Researcher: The target is a catechol 2,3-dioxygenase-like lactoylglutathione lyase family enzyme from Actinomycetota: MPLTELSTVVVPVRDQAAALAFYTGTLGLEKISDFTYDTGERWLEVAPPGQIISLCLVASEVTGVETGIAVCSDDLPGDLERFRAAGARVDDAPLEPGVVVVWAGAPLAGRPPQFRVWDPDGNSLLIVAQVP

The starting nanobody, numbered sequentially along its chain, is: QVQLVETGGGLVQPGGSLRLSCTASGFTFGKYNDNWVRQAPGKGLEWLSGIFRFGFATSYADSVKGRFTISRDNAKNTLYLQMNSLQPDDTAVYFCARSLKFTPDGTPEDFDYWGQGTQVTVSS

Modeller: All the structures and binding effects here are predictions, not measurements.

Researcher: Is R53H, in the binder's CDR2, a predicted upgrade?

Modeller: No, a downgrade. R53 forms a salt bridge with target E45, whereas the mutant cannot be placed reliably on the target. Histidine is shorter and mostly neutral, so it probably cannot replace that charge pair. The starting design remains the template.

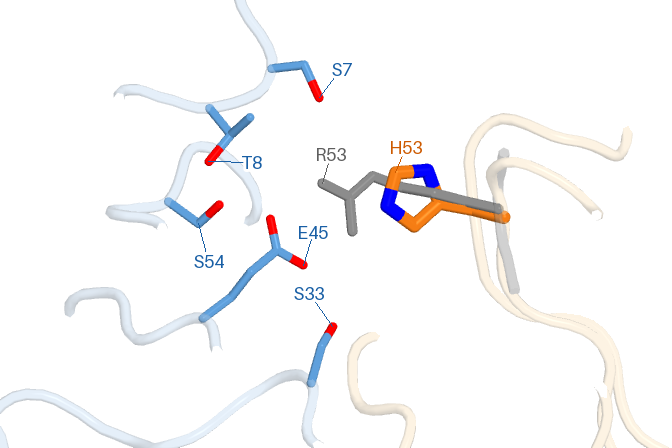
R53H is shown near target E45 and S54, with the old side chain gray, the new one orange and target residues blue. The close-ups each come from a single predicted structure, whose polar contacts are dashed; the text follows the consensus of the predictions, so the two can differ.

Researcher: Does predicted binding get worse or better with F29S, in CDR1?

Modeller: Better, most likely. F29 has no steady contact with the target, while serine hydrogen-bonds to target E5. A small hydroxyl group seems to suit this acidic loop residue. This mutant becomes the template.

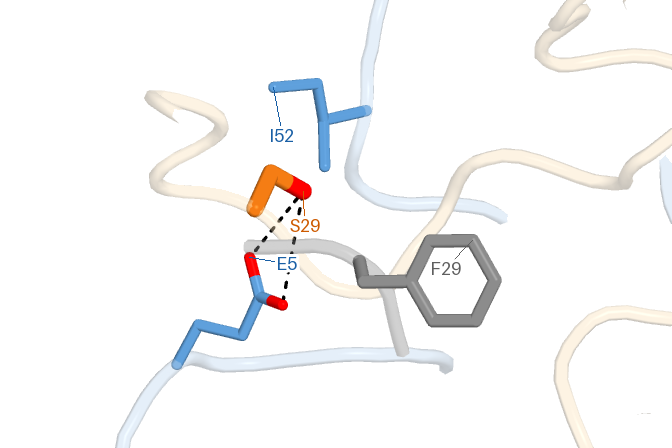
F29S is shown near target E5 and I52, with the old binder laid onto the new pose.

Researcher: What is the expected binding outcome of P104L, in CDR3?

Modeller: Probably unchanged binding. Proline only grazes target D34, and leucine rests against target F35. That hydrophobic contact apparently adds too little to matter, so the template keeps P104.

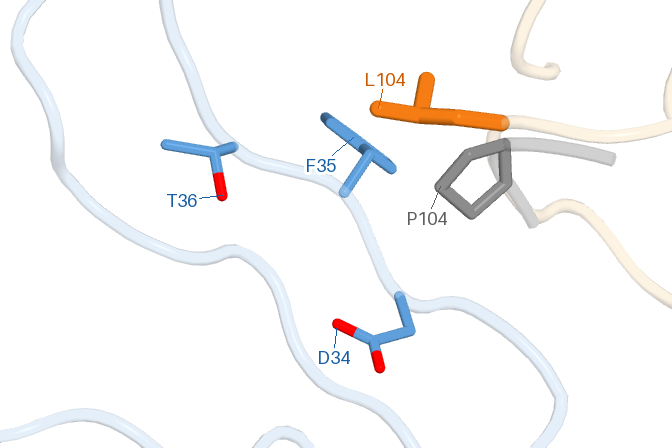
P104L is shown beside target D34, F35 and T36.

Researcher: Is the CDR3 mutant F102Q predicted to bind more strongly?

Modeller: No, it appears to bind more weakly. F102 lies against target F35 and pairs its backbone with those of target I32 and D34. Glutamine keeps the I32 bond and F35 contact and adds contact with target S33. It still bonds to the D34 backbone, but no longer backbone to backbone.

Elsewhere, binder F52 gains target S33, while binder F56 loses target F35 and W43. A ring at 102 may steady both the strand pairing and the aromatic cluster. F102 stays.

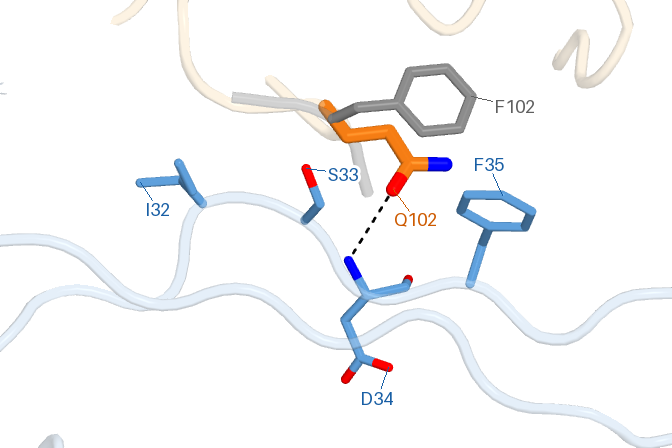
F102Q is shown along target I32, S33, D34 and F35.

Researcher: Tell me whether F56G, in CDR2, gains or loses affinity.

Modeller: Neither; predicted affinity is unchanged. The ring touches target F35, Y37 and W43, while glycine merely brushes Y37. The contacts do not explain why losing so much packing costs so little. The template stands.

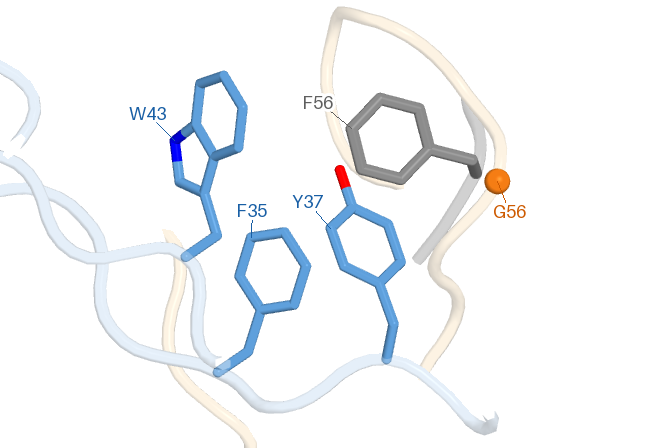
F56G is shown with target F35, Y37 and W43.

Researcher: Is P104E, in CDR3, expected to be an upgrade?

Modeller: Yes, an upgrade. In place of proline's glancing contact with target D34, glutamate lies against target F35 and hydrogen-bonds to the backbone of target T36. Leucine also reaches F35 without benefit, so the hydrogen bond is the likely difference. The template now carries F29S/P104E.

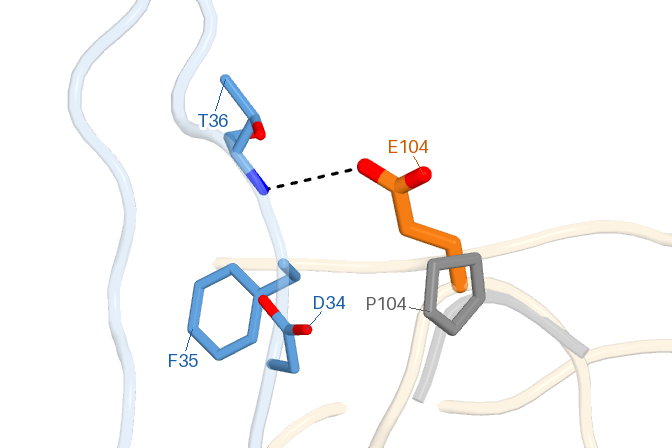
P104E is shown beside target D34, F35 and T36.

Researcher: Does modelled binding get worse or better with G30Y, in CDR1?

Modeller: Most likely neither. Both residues bond to target E5 through their backbone, which needs no particular side chain. Tyrosine adds contact with target T4, to no evident benefit. The template keeps G30.

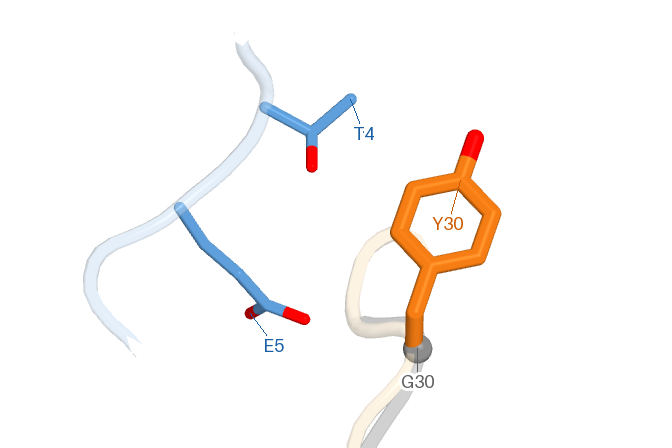
G30Y is shown near target T4 and E5.

Researcher: What binding outcome is expected for K101F, in CDR3?

Modeller: Probably unchanged binding. Both side chains lie against target E30 and I32, but only lysine forms a salt bridge with E30. Either that bridge contributes little or the ring's hydrophobic surface makes up for it. K101 stays.

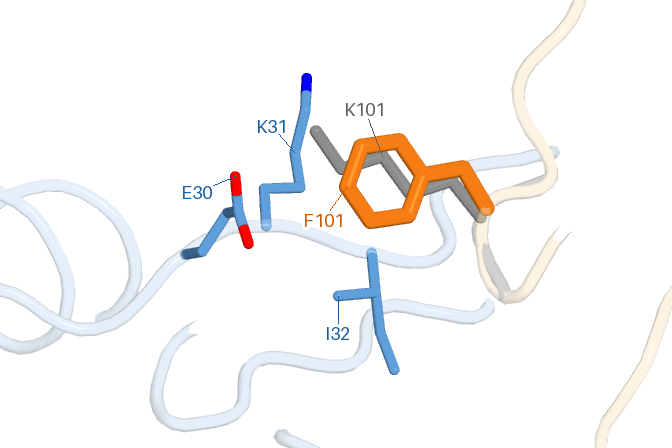
K101F is shown with the target's E30, K31 and I32.

Researcher: Is the CDR3 mutant F102Y predicted to bind more strongly?

Modeller: No, it appears comparable. Tyrosine preserves the backbone pairing with target I32 and D34 and the contact with target F35. Taken with the glutamine result, this suggests that the ring matters and an added hydroxyl is simply tolerated. The template keeps F102.

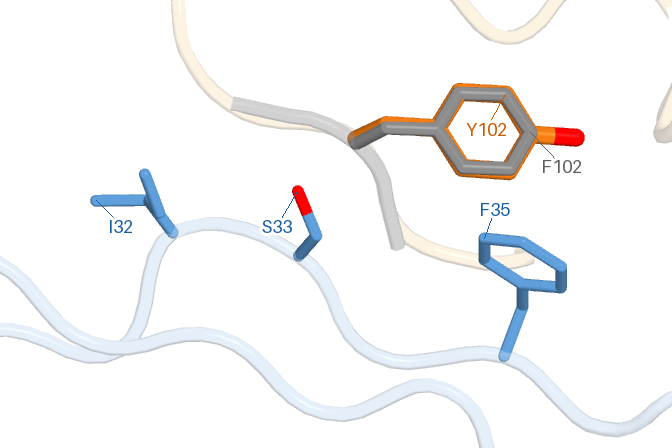
F102Y is shown along target I32, S33 and F35.

Researcher: Tell me whether F52Y, in CDR2, gains or loses affinity.

Modeller: It is predicted to lose affinity. Tyrosine keeps phenylalanine's contacts with target F35 and W43 and adds hydrogen bonds to target W43 and E45. Binder K31 and R53 both pick up target S7, but binder F54 loses W43.

Burying a hydroxyl and rearranging its neighbours may cost more than the new bonds return. F52 stays.

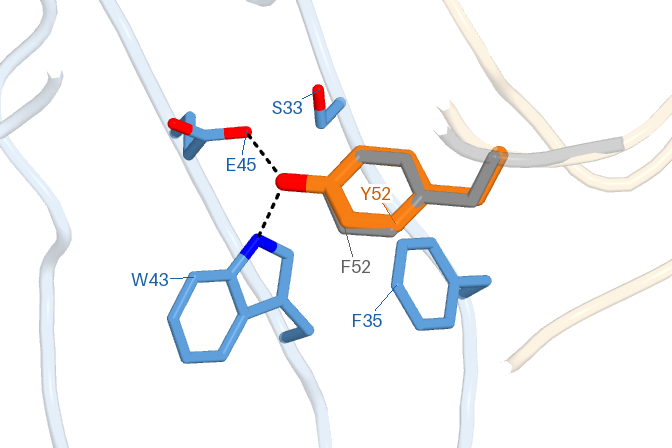
F52Y is shown among target S33, F35, W43 and E45.

Researcher: Is L100Y, in CDR3, a predicted upgrade?

Modeller: No, more of a sidegrade. In the template, leucine sits against target G50. Tyrosine instead touches target I32 and hydrogen-bonds to target E30, while binder K31 gains contact with target S7. The exchange seems about even, and L100 stays.

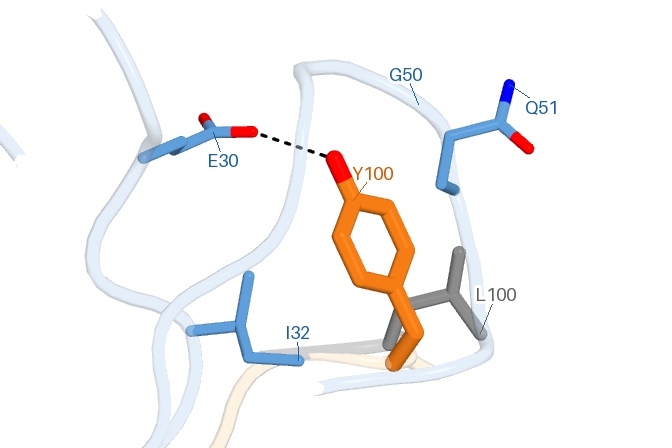
L100Y is shown with target E30, I32, G50 and Q51.

Researcher: Does computed binding get worse or better with F54M, in CDR2?

Modeller: Most likely neither. Methionine rests on target W43 as phenylalanine does, so a flexible hydrophobic chain seems able to replace the ring. Binder L100 shifts from target G50 to I52, and binder K31 gains target S7. The template keeps F54.

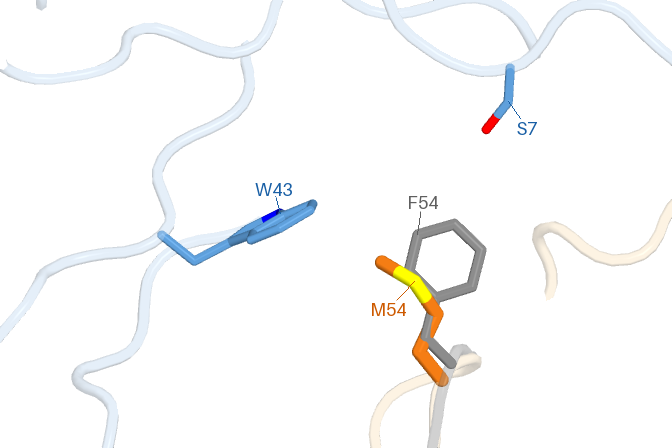
F54M is shown near target S7 and W43.

Researcher: What is the expected binding outcome of L100G, in CDR3?

Modeller: Probably diminished binding. Leucine's contact with target G50 disappears, and glycine hardly reaches target I32. Since tyrosine is tolerated with different partners, this position may need bulk more than one specific contact. Glycine could also loosen the loop. L100 stays.

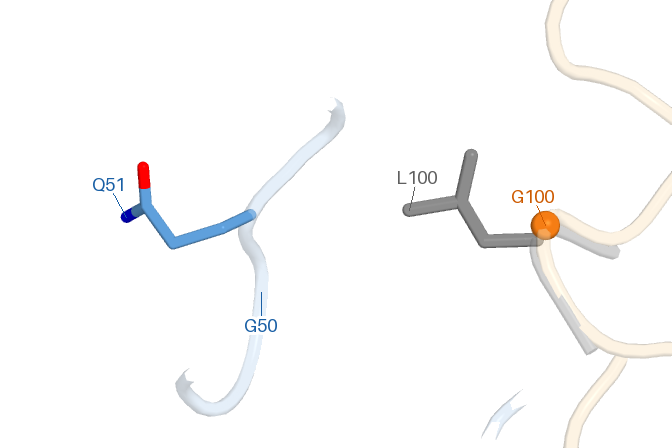
L100G is shown beside target G50 and Q51.

Researcher: Is the CDR2 mutant F56D predicted to bind more strongly?

Modeller: Yes, it appears to bind more strongly. Aspartate gives up the ring's contacts with target F35 and W43, but stays against target Y37 and hydrogen-bonds to it. Binder K31 gains target S7, and binder L100 moves from target G50 to I52.

Those shifts also accompany F54M without benefit, and removing the ring with F56G is neutral, so the Y37 bond is the likeliest cause. F56D joins the template.

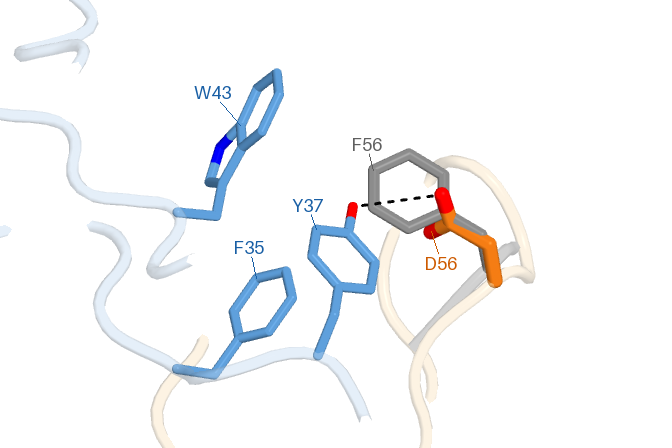
F56D is shown with target F35, Y37 and W43.

Researcher: Tell me whether K31Y, in the binder's CDR1, gains or loses affinity.

Modeller: It is expected to lose affinity. In the template, lysine hydrogen-bonds to target S54 and to the backbones of target S7 and I52. Tyrosine still lies against S7 and I52 but makes none of those bonds. Lysine's flexible chain and amino group probably reach oxygens that a rigid ring cannot. The binder keeps K31.

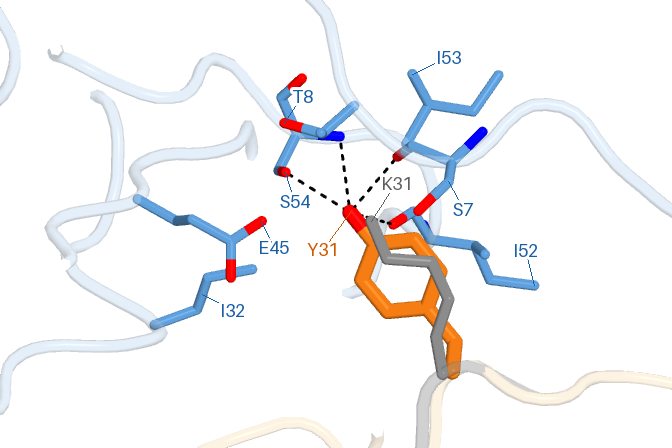
K31Y is shown among target residues including S7, I52 and S54.

Researcher: Which design comes out best overall?

Modeller: F29S/F56D/P104E, which has a confidently modelled interface and is predicted to bind far better than the start: QVQLVETGGGLVQPGGSLRLSCTASGFTSGKYNDNWVRQAPGKGLEWLSGIFRFGDATSYADSVKGRFTISRDNAKNTLYLQMNSLQPDDTAVYFCARSLKFTEDGTPEDFDYWGQGTQVTVSS

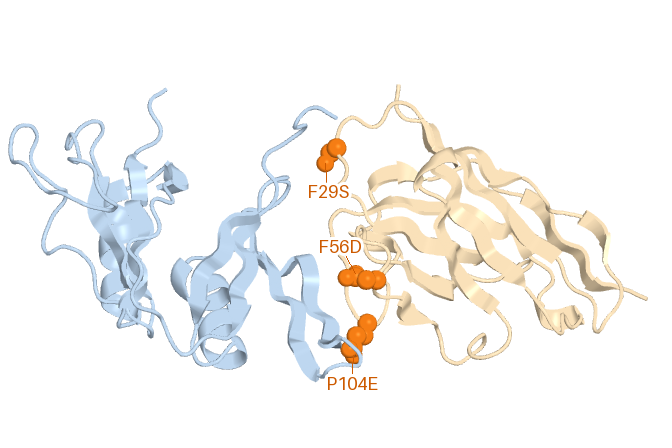
The whole complex is shown with the target pale blue, the binder pale orange and the F29S/F56D/P104E side chains as orange spheres.

Researcher: What does this target want from a binder?

Modeller: The predictions favor hydrophobic packing on target F35 and W43, supported by well-placed hydrogen bonds. On the binder, that means phenylalanine at 52, phenylalanine or methionine at 54, and an aromatic residue at 102, whose backbone pairs with the target strand. Binder S29, D56 and E104 supply bonds to target E5, Y37 and the T36 backbone, respectively. Binder R53 pairs with target E45, and binder K31 bonds to target S7, I52 and S54.

Binder position 100 appears to need bulk, while 30 and 101 accept the rings tried without gain. The predictions argue against histidine at 53, glutamine at 102, glycine at 100, and tyrosine at 31 or 52, even though at 52 it adds hydrogen bonds.